# Designing a minibinder for YusQ, replacement by replacement

The target is YusQ, a probable tautomerase from Bacillus subtilis.

Target sequence: PFVQIHLRSGRSEVWLQKLSRTIHQSMIEEINVPEDDYFQVIRQYEKSEFFYDPFYLQVERTDELIYIHFTLKQSRTTEQKKALYRSIASRIHSELGVRKEDVFIMLAGNQDEDWSFGNGRAQMIE

Starting minibinder, 92 residues: NNYADLSRAEKLQRQIAHDERLIAELKVLYVKTKAEGKELAAAYKYGSGKSPAEVLAEMARNKQEIADSLDFIATLRRWRAEAQAKLDKELQ

Predicted structure:
């Protein structure tokens, strides 16, 4: 999987590292991702670069909002995805103190042929 | 090696090893961050070319990073202990 994390600036580097590992822990536990299958980026934003609706679908959001975008092989069931969402929100809340309402997750599925892990090769279909 | 082919015990062993490696890395960072804090305290006391407000802001960020490092080490110790308990149960 590839994870893209977007949030407001202001957290320490170690806090961000813990956020990354916390998300990965949920992936290991809930969707059986290997511990070394770890590919993430974090991008931090100033207020003028970071937008959200504070109440869409009756979820109250604050400037502590974290957007988490997953790209992963479309082999997981709806129930596995739901468990992943619950686990991520729960772990981020318990480990980092961020409200569950401020954990925003979107997931895009793809296929084995959509990955090249380097060297211009499609390792998942070779 | 295909991760799907590993036994549950082997997967847990890998998780434990990873947590141990990260704890070791964070301990090194913690020591470095503390040393940087001492340099910032000296810069505030004796002057540095930065304004006192800038140095105080850096000191605050430094203190937060120290606290966050200790917190993350504690978290990783908990995760390692949880994985170890699962491994012990798996091997009964």
């Amino acid at each position: 999987p590839f994870v893209q994390i977007h949030l407001r600036s202001g957290r320490s580097e170690v806090w961000l590292q813990k956020l990354s590992r916390t998300i990965h822990q949920s992936m290991i536990e809930e969707i059986n991702v290997p511990e070394d299958d770890y590919f993430q980026v974090i991008r931090q934003y100033e207020k003028s670069e970071f937008f959200y609706d504070p109440f869409y679908l009756q979820v109250e959001r604050t400037d502590e909002l974290i957007y988490i975008h997953f790209t992963l092989k479309q082999s997981r069931t709806t129930e596995q995805k739901k468990a992943l969402y619950r686990s991520i929100a729960s772990r981020i809340h318990s480990e980092l103190g961020v409200r569950k309402e401020d954990v925003f997750i979107m997931l895009a599925g793809n296929q084995d042929e959509d990955w090249s892990f380097g060297n211009g090769r499609a390792q998942m279909i070779e | 090696n295909n991760y799907a082919d590993l036994s549950r015990a082997e997967k847990l062993q890998r998780q434990i090893a990873h947590d141990e490696r990260l704890i070791a890395e964070l301990k090194v960072l913690y020591v470095k961050t503390k040393a940087e804090g001492k340099e910032l305290a000296a810069a505030y006391k004796y002057g540095s070319g930065k304004s006192p407000a800038e140095v105080l802001a850096e000191m605050a960020r430094n203190k937060q990073e120290i606290a966050d490092s200790l917190d993350f080490i504690a978290t990783l110790r908990r995760w390692r202990a949880e994985a170890q308990a699962k491994l012990d149960k798996e091997l009964q």

Every structure and outcome here is a computational prediction, untested by experiment.

The binder lays two helices against the target. On its second helix, F72 rests on target V14, Q17, K18 and R21, while W79 covers target R21, T22, Q25 and E95. Between them, binder T75 hydrogen-bonds to target K18 and E95, which also form salt bridges with binder D71 and R78, respectively. On the binder's first helix, H18 and L22 meet target R21, and R14 lies against target E35.

Each design is compared with its parent, the best design so far. Replacement positions always refer to the binder.

## What do H to W at position 18 and D to Y at position 71 do?

Result: The modelled interface improves, and this design becomes the parent.

Binder W18 gives up histidine's hydrogen bond to target R21 but spreads across target R21, H24, I28, E35 and Y38. Binder Y71 only grazes target K18, losing the salt bridge. The broader packing may outweigh that loss.

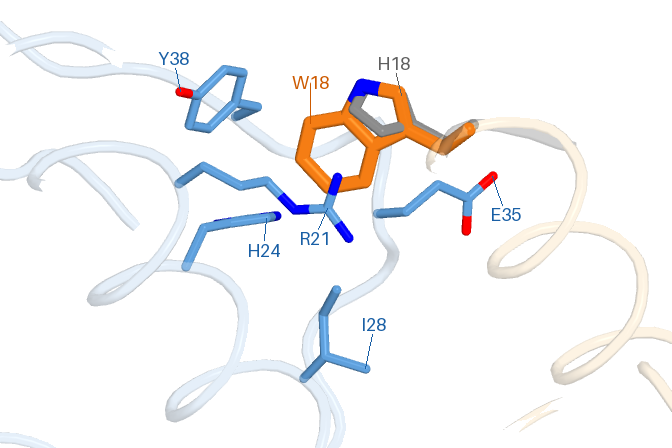
H to W at position 18, with the old side chain gray, the new one orange, and target R21, H24, I28, E35 and Y38 blue. These views use one predicted model apiece and draw its polar contacts as dashes; the description keeps to bonds found in a majority of the models.

## What about Q to R at position 15 and S to I at position 69?

Result: Predicted affinity is about the same, so the parent stays.

Binder R15 adds salt bridges to target E29 and E35, and I69 settles against target V14. However, binder R14 loses its bridge to E35, so the arginines may simply be trading a partner.

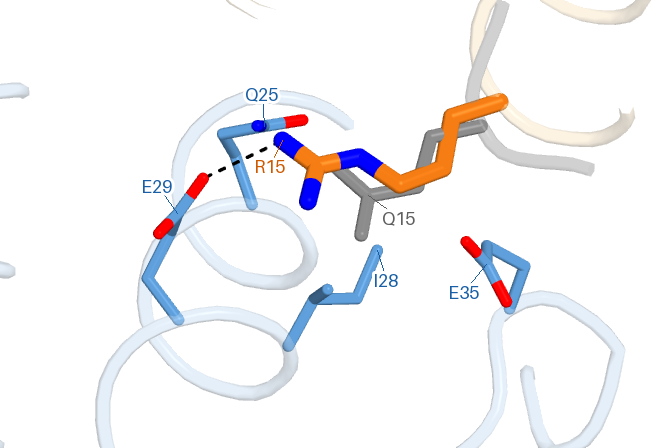
Q to R at position 15, beside target Q25, I28, E29 and E35.

## What follows from Y to W at position 3, D to Y at 19, A to E at 57 and Y to D at 71?

Result: The design is a comparable predicted binder and is not kept.

Binder D71 regains its salt bridge to target K18, while position 19 exchanges a bridge to target R21 for a hydrogen bond to target Q25. Binder W3 bonds to the backbone of target N32, and E57 makes no lasting contact. Gains and losses may cancel.

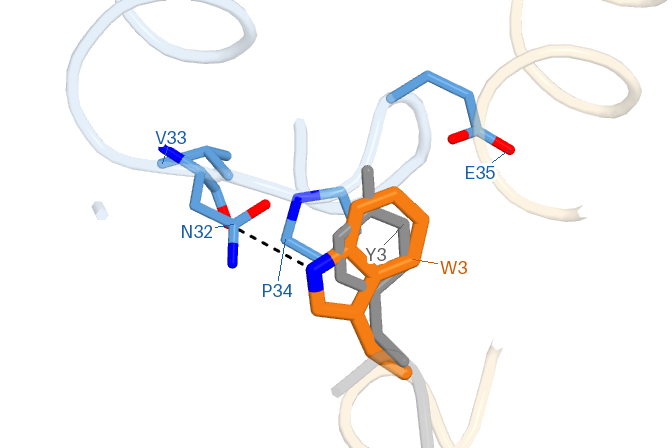
Y to W at position 3, near target N32, V33, P34 and E35.

## What does Q to R at position 15 do alone?

Result: Predicted affinity holds level, and the parent remains.

Binder R15 keeps glutamine's contact with target I28 and adds a salt bridge to target E29. Surface charge pairs often gain little, because both partners are already comfortable in water.

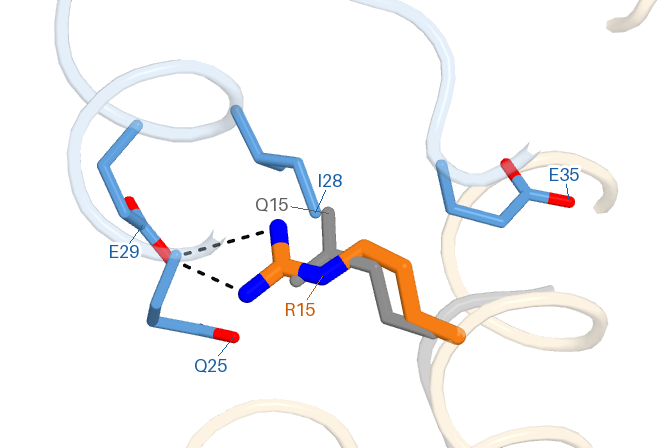
Q to R at position 15, with target Q25, I28, E29 and E35.

## How does Y to D at position 71 fare alone?

Result: The modelled interface improves slightly, giving a new parent.

The restored aspartate pairs with the positive charge of target K18, which tyrosine hardly reaches. This design differs from the start only by binder W18, so the earlier gain can now be credited to that tryptophan.

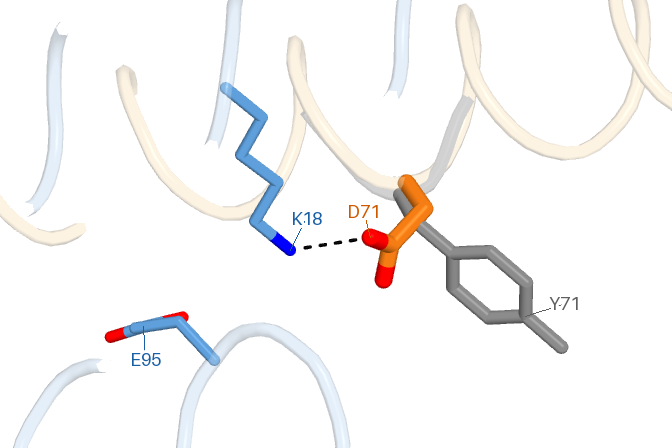
Y to D at position 71, beside target K18 and E95.

## What comes of K to H at position 11, Q to V at 15, E to L at 65 and F to Q at 72?

Result: This is expected to be a far weaker binder and is dropped.

The binder can no longer be placed reliably. In the parent, F72 lies across target V14, Q17, K18 and R21. Losing that ring is a plausible cause, though the other replacements may contribute.

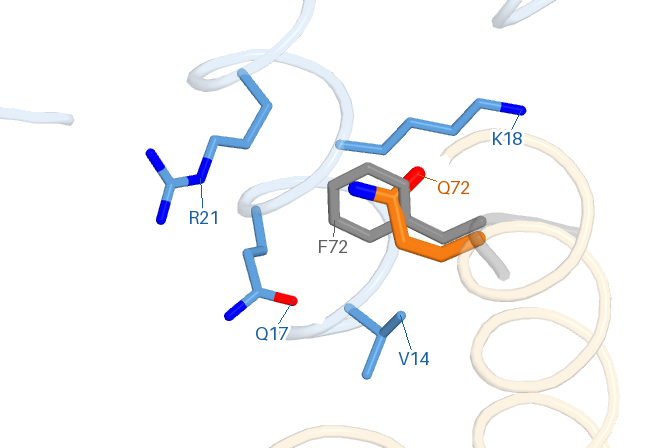
F to Q at position 72, with target V14, Q17, K18 and R21.

## What about Y to H at position 3, W to M at 18, L to R at 26 and F to D at 72?

Result: Predicted affinity is far lower, and the parent stays.

No dependable binding arrangement emerges. The binder loses the broadly packed rings of W18 and F72, and gains charges at positions 26 and 72, formerly beside the nonpolar target V14. Any of these changes could be responsible.

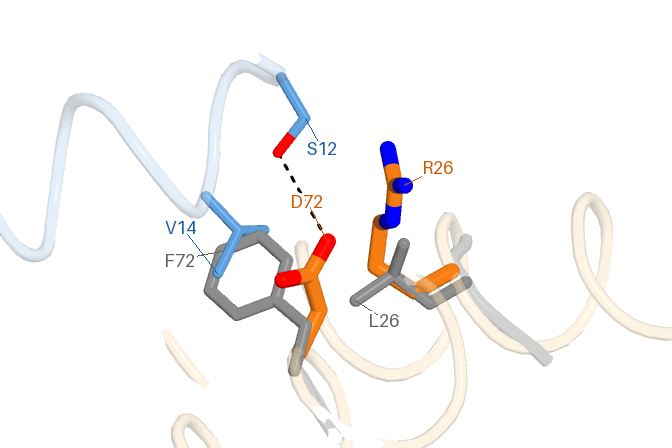
F to D at position 72 and L to R at 26 near target S12 and V14, with the old binder overlaid on the new pose.

## What do D to Y at position 19 and T to S at position 33 do?

Result: The pair is expected neither to help nor to hurt, and is left behind.

Binder Y19 again trades the salt bridge with target R21 for a hydrogen bond to target Q25, while binder Q15 and W18 lose touch with target I28. Position 33 has no stable contact either way.

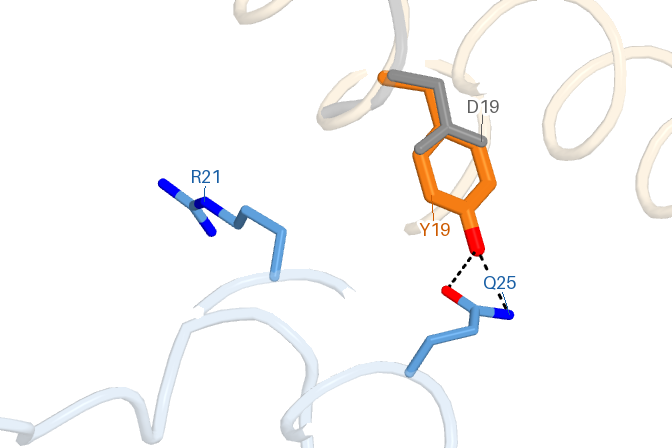
D to Y at position 19, beside target R21 and Q25.

## How do K to R at position 11, Q to L at 15, W to Q at 18 and G to S at 49 fare?

Result: The modelled interface deteriorates, so none is kept.

Binder Q18 engages only target E35, and L15 merely brushes target I28. Binder R11 gains a hydrogen bond to target N32, while S49 has no steady partner. Thinner packing may contribute, but no replacement is isolated.

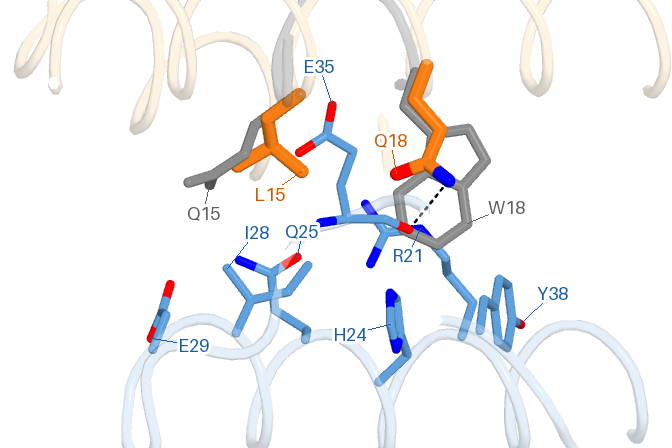
W to Q at position 18 and Q to L at 15, with target residues including R21, I28 and E35.

## What happens with W to T at position 18 and G to K at position 49?

Result: Predicted affinity barely moves, and the parent stands.

Binder T18 gives up most of tryptophan's packing but hydrogen-bonds to target E35, while K49 makes no lasting contact. A small polar residue apparently can stand in for the large ring, so bulk alone does not explain position 18.

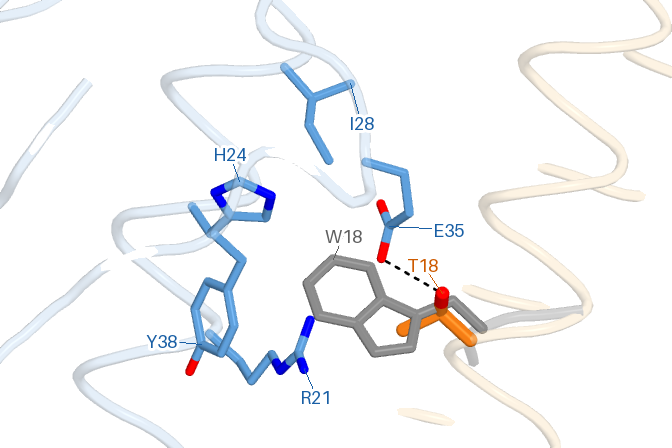
W to T at position 18, among target R21, H24, I28, E35 and Y38.

## What does W to N at position 79 do?

Result: The design is a far poorer predicted binder and is discarded.

Binder W79 spans target R21, T22, Q25 and E95, whereas asparagine scarcely reaches E95. New hydrogen bonds elsewhere do not compensate. This patch seems to need a broad ring lying over its side chains.

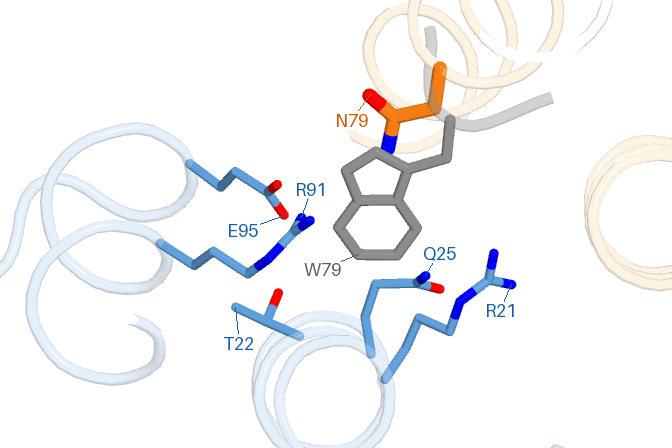
W to N at position 79, with target R21, T22, Q25, R91 and E95.

## What follows from R to N at position 14, W to R at 18, D to E at 71 and W to K at 79?

Result: The modelled interface deteriorates sharply, and the parent remains.

The binder's placement becomes uncertain. Losing W79 may be enough, but the design also removes binder R14, which pairs with target E35 and D36, and puts positive charges where both tryptophans meet target R21 in the parent.

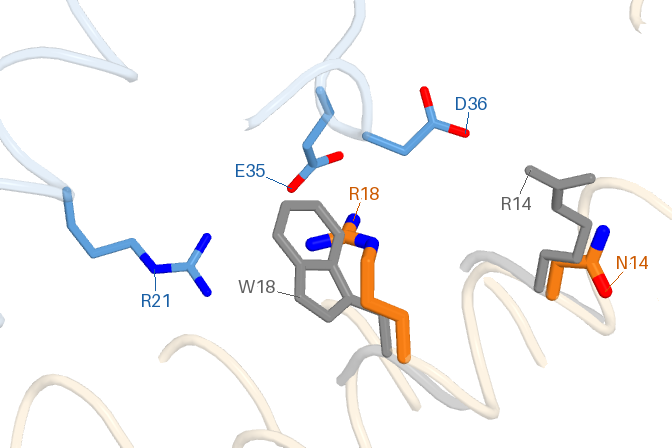
W to R at position 18 and R to N at 14 near target R21, E35 and D36, with the old binder overlaid on the new pose.

## How does D to E at position 71 fare?

Result: Predicted affinity is slightly lower, so aspartate stays.

Glutamate carries the same charge, yet loses the salt bridge and only skims target K18. Its extra carbon probably puts the acidic group out of position.

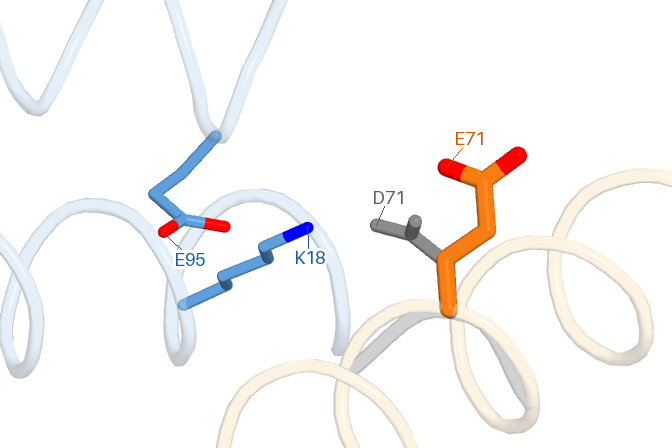
D to E at position 71, beside target K18 and E95.

## What about D to A at position 19 and S to I at position 69?

Result: Predicted binding is essentially unchanged, and neither is kept.

Binder I69 gains contact with target V14 as binder E65 loses it. Alanine removes the salt bridge to target R21, suggesting that this bridge is either dispensable or offset here.

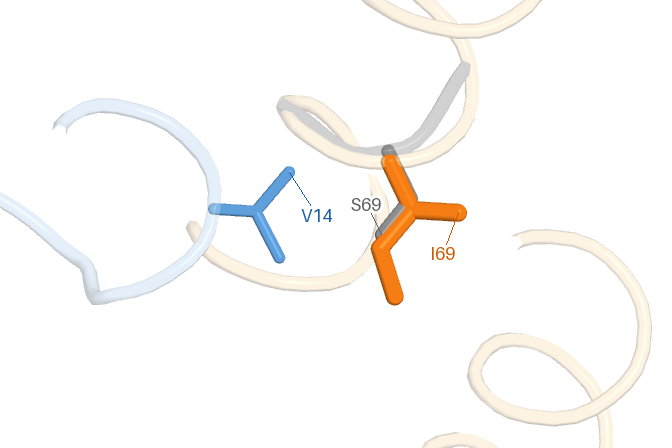
S to I at position 69, next to target V14.

## What comes of W to R at position 18, L to W at 29, S to I at 69 and R to K at 78?

Result: This is a similar predicted binder, so the parent stays.

Binder R18 hydrogen-bonds to target Q25 but sits near the like charge of target R21. Binder W29 and I69 add packing around target V14, perhaps compensating, and K78 preserves the bridge to target E95.

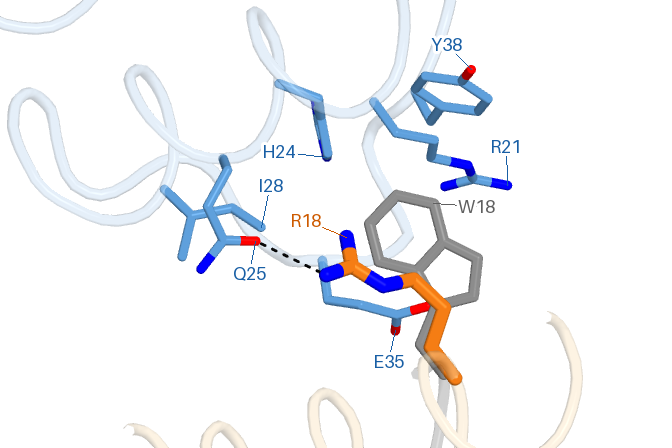
W to R at position 18, with target residues including R21, Q25 and E35.

## What does T to N at position 75 do?

Result: The replacement is expected to hurt greatly and is dropped.

Asparagine still touches target K18 and E95 but loses threonine's hydrogen bonds to both, and binder W79 slips off E95. Polarity alone seems insufficient: threonine's hydroxyl probably sits just where these partners need it.

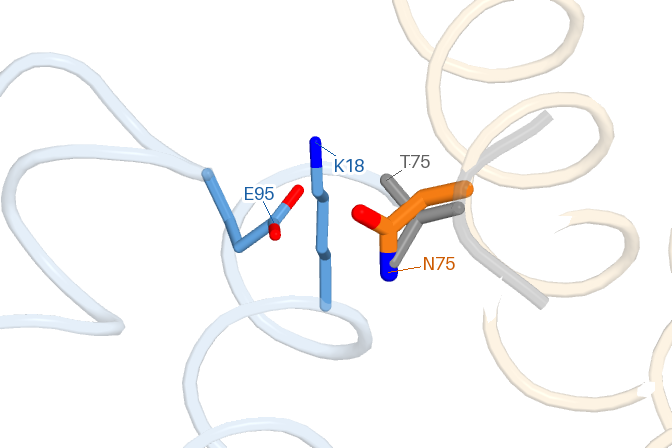
T to N at position 75, beside target K18 and E95.

## How do Q to R at position 15, W to T at 18, D to Y at 19 and E to D at 58 fare?

Result: This is expected to be a stronger binder, and it becomes the parent.

Binder R15 bridges to target E29 and lies against target I28 and E35. Binder T18 and Y19 hydrogen-bond to target E35 and Q25, respectively, while D58 has no steady contact.

R15, T18 and Y19 each appear earlier in designs that bring no gain. They may complement one another, with R15 covering the I28 surface that tryptophan vacates, but none can take the credit alone.

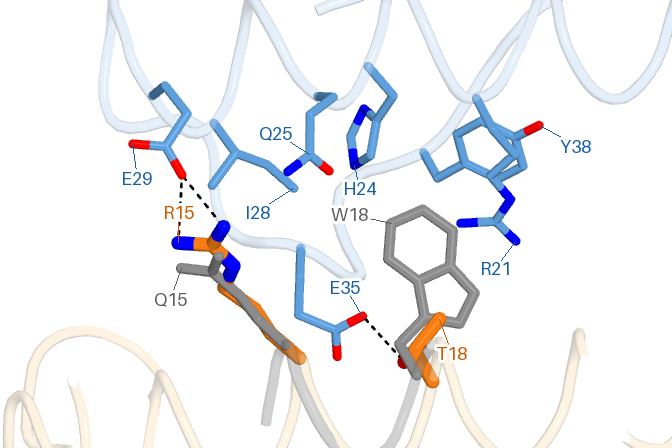
W to T at position 18 and Q to R at 15, with target residues including I28, E29 and E35.

## What do Q to R at position 13 and S to I at position 69 do?

Result: Predicted affinity stays about level, and the parent is retained.

Binder R13 finds no lasting partner. Binder I69 once more rests on target V14 without an evident benefit.

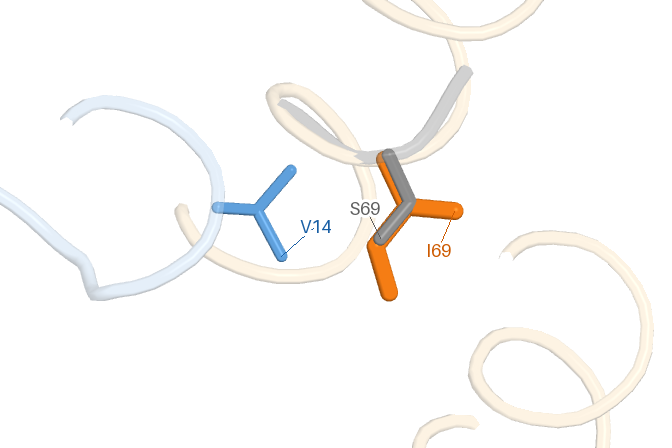
S to I at position 69, beside target V14.

## The best design

The best design carries Q to R at position 15, H to T at 18, D to Y at 19 and E to D at 58. It is a far better predicted binder than the start, with a confidently modelled interface.

Final sequence: NNYADLSRAEKLQRRIATYERLIAELKVLYVKTKAEGKELAAAYKYGSGKSPAEVLADMARNKQEIADSLDFIATLRRWRAEAQAKLDKELQ

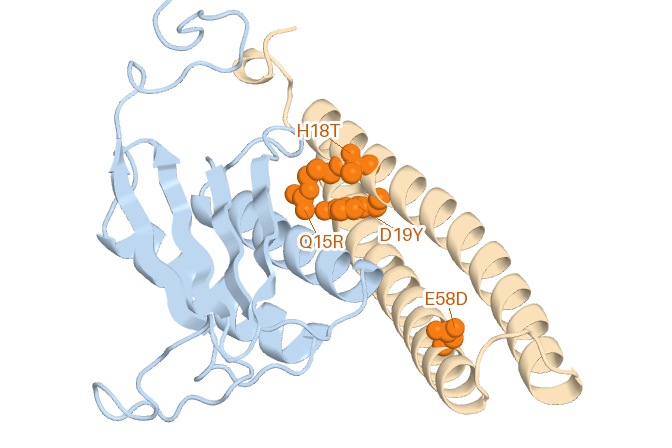
The final complex, with the target pale blue, the binder pale orange and side chains that differ from the start as orange spheres.

## What YusQ wants from a binder

The predictions favor preserving the binder's second helix: a broad aromatic W79 over target R21, T22 and Q25, the T75 hydroxyl between target K18 and E95, and, more modestly, a short acidic D71 facing K18. The ring of binder F72 probably matters too, although it is only replaced alongside other residues.

The first helix allows more choice. Tryptophan at position 18 is expected to help over histidine, but the favored combination is R15, T18 and Y19, engaging target E29, E35 and Q25 while keeping I28 covered.

The predictions argue against asparagine at positions 75 and 79, glutamate or tyrosine at 71 and, less certainly, polar residues at 72. Extra packing on target V14, or a salt bridge to target E29 added alone, brings no clear predicted gain.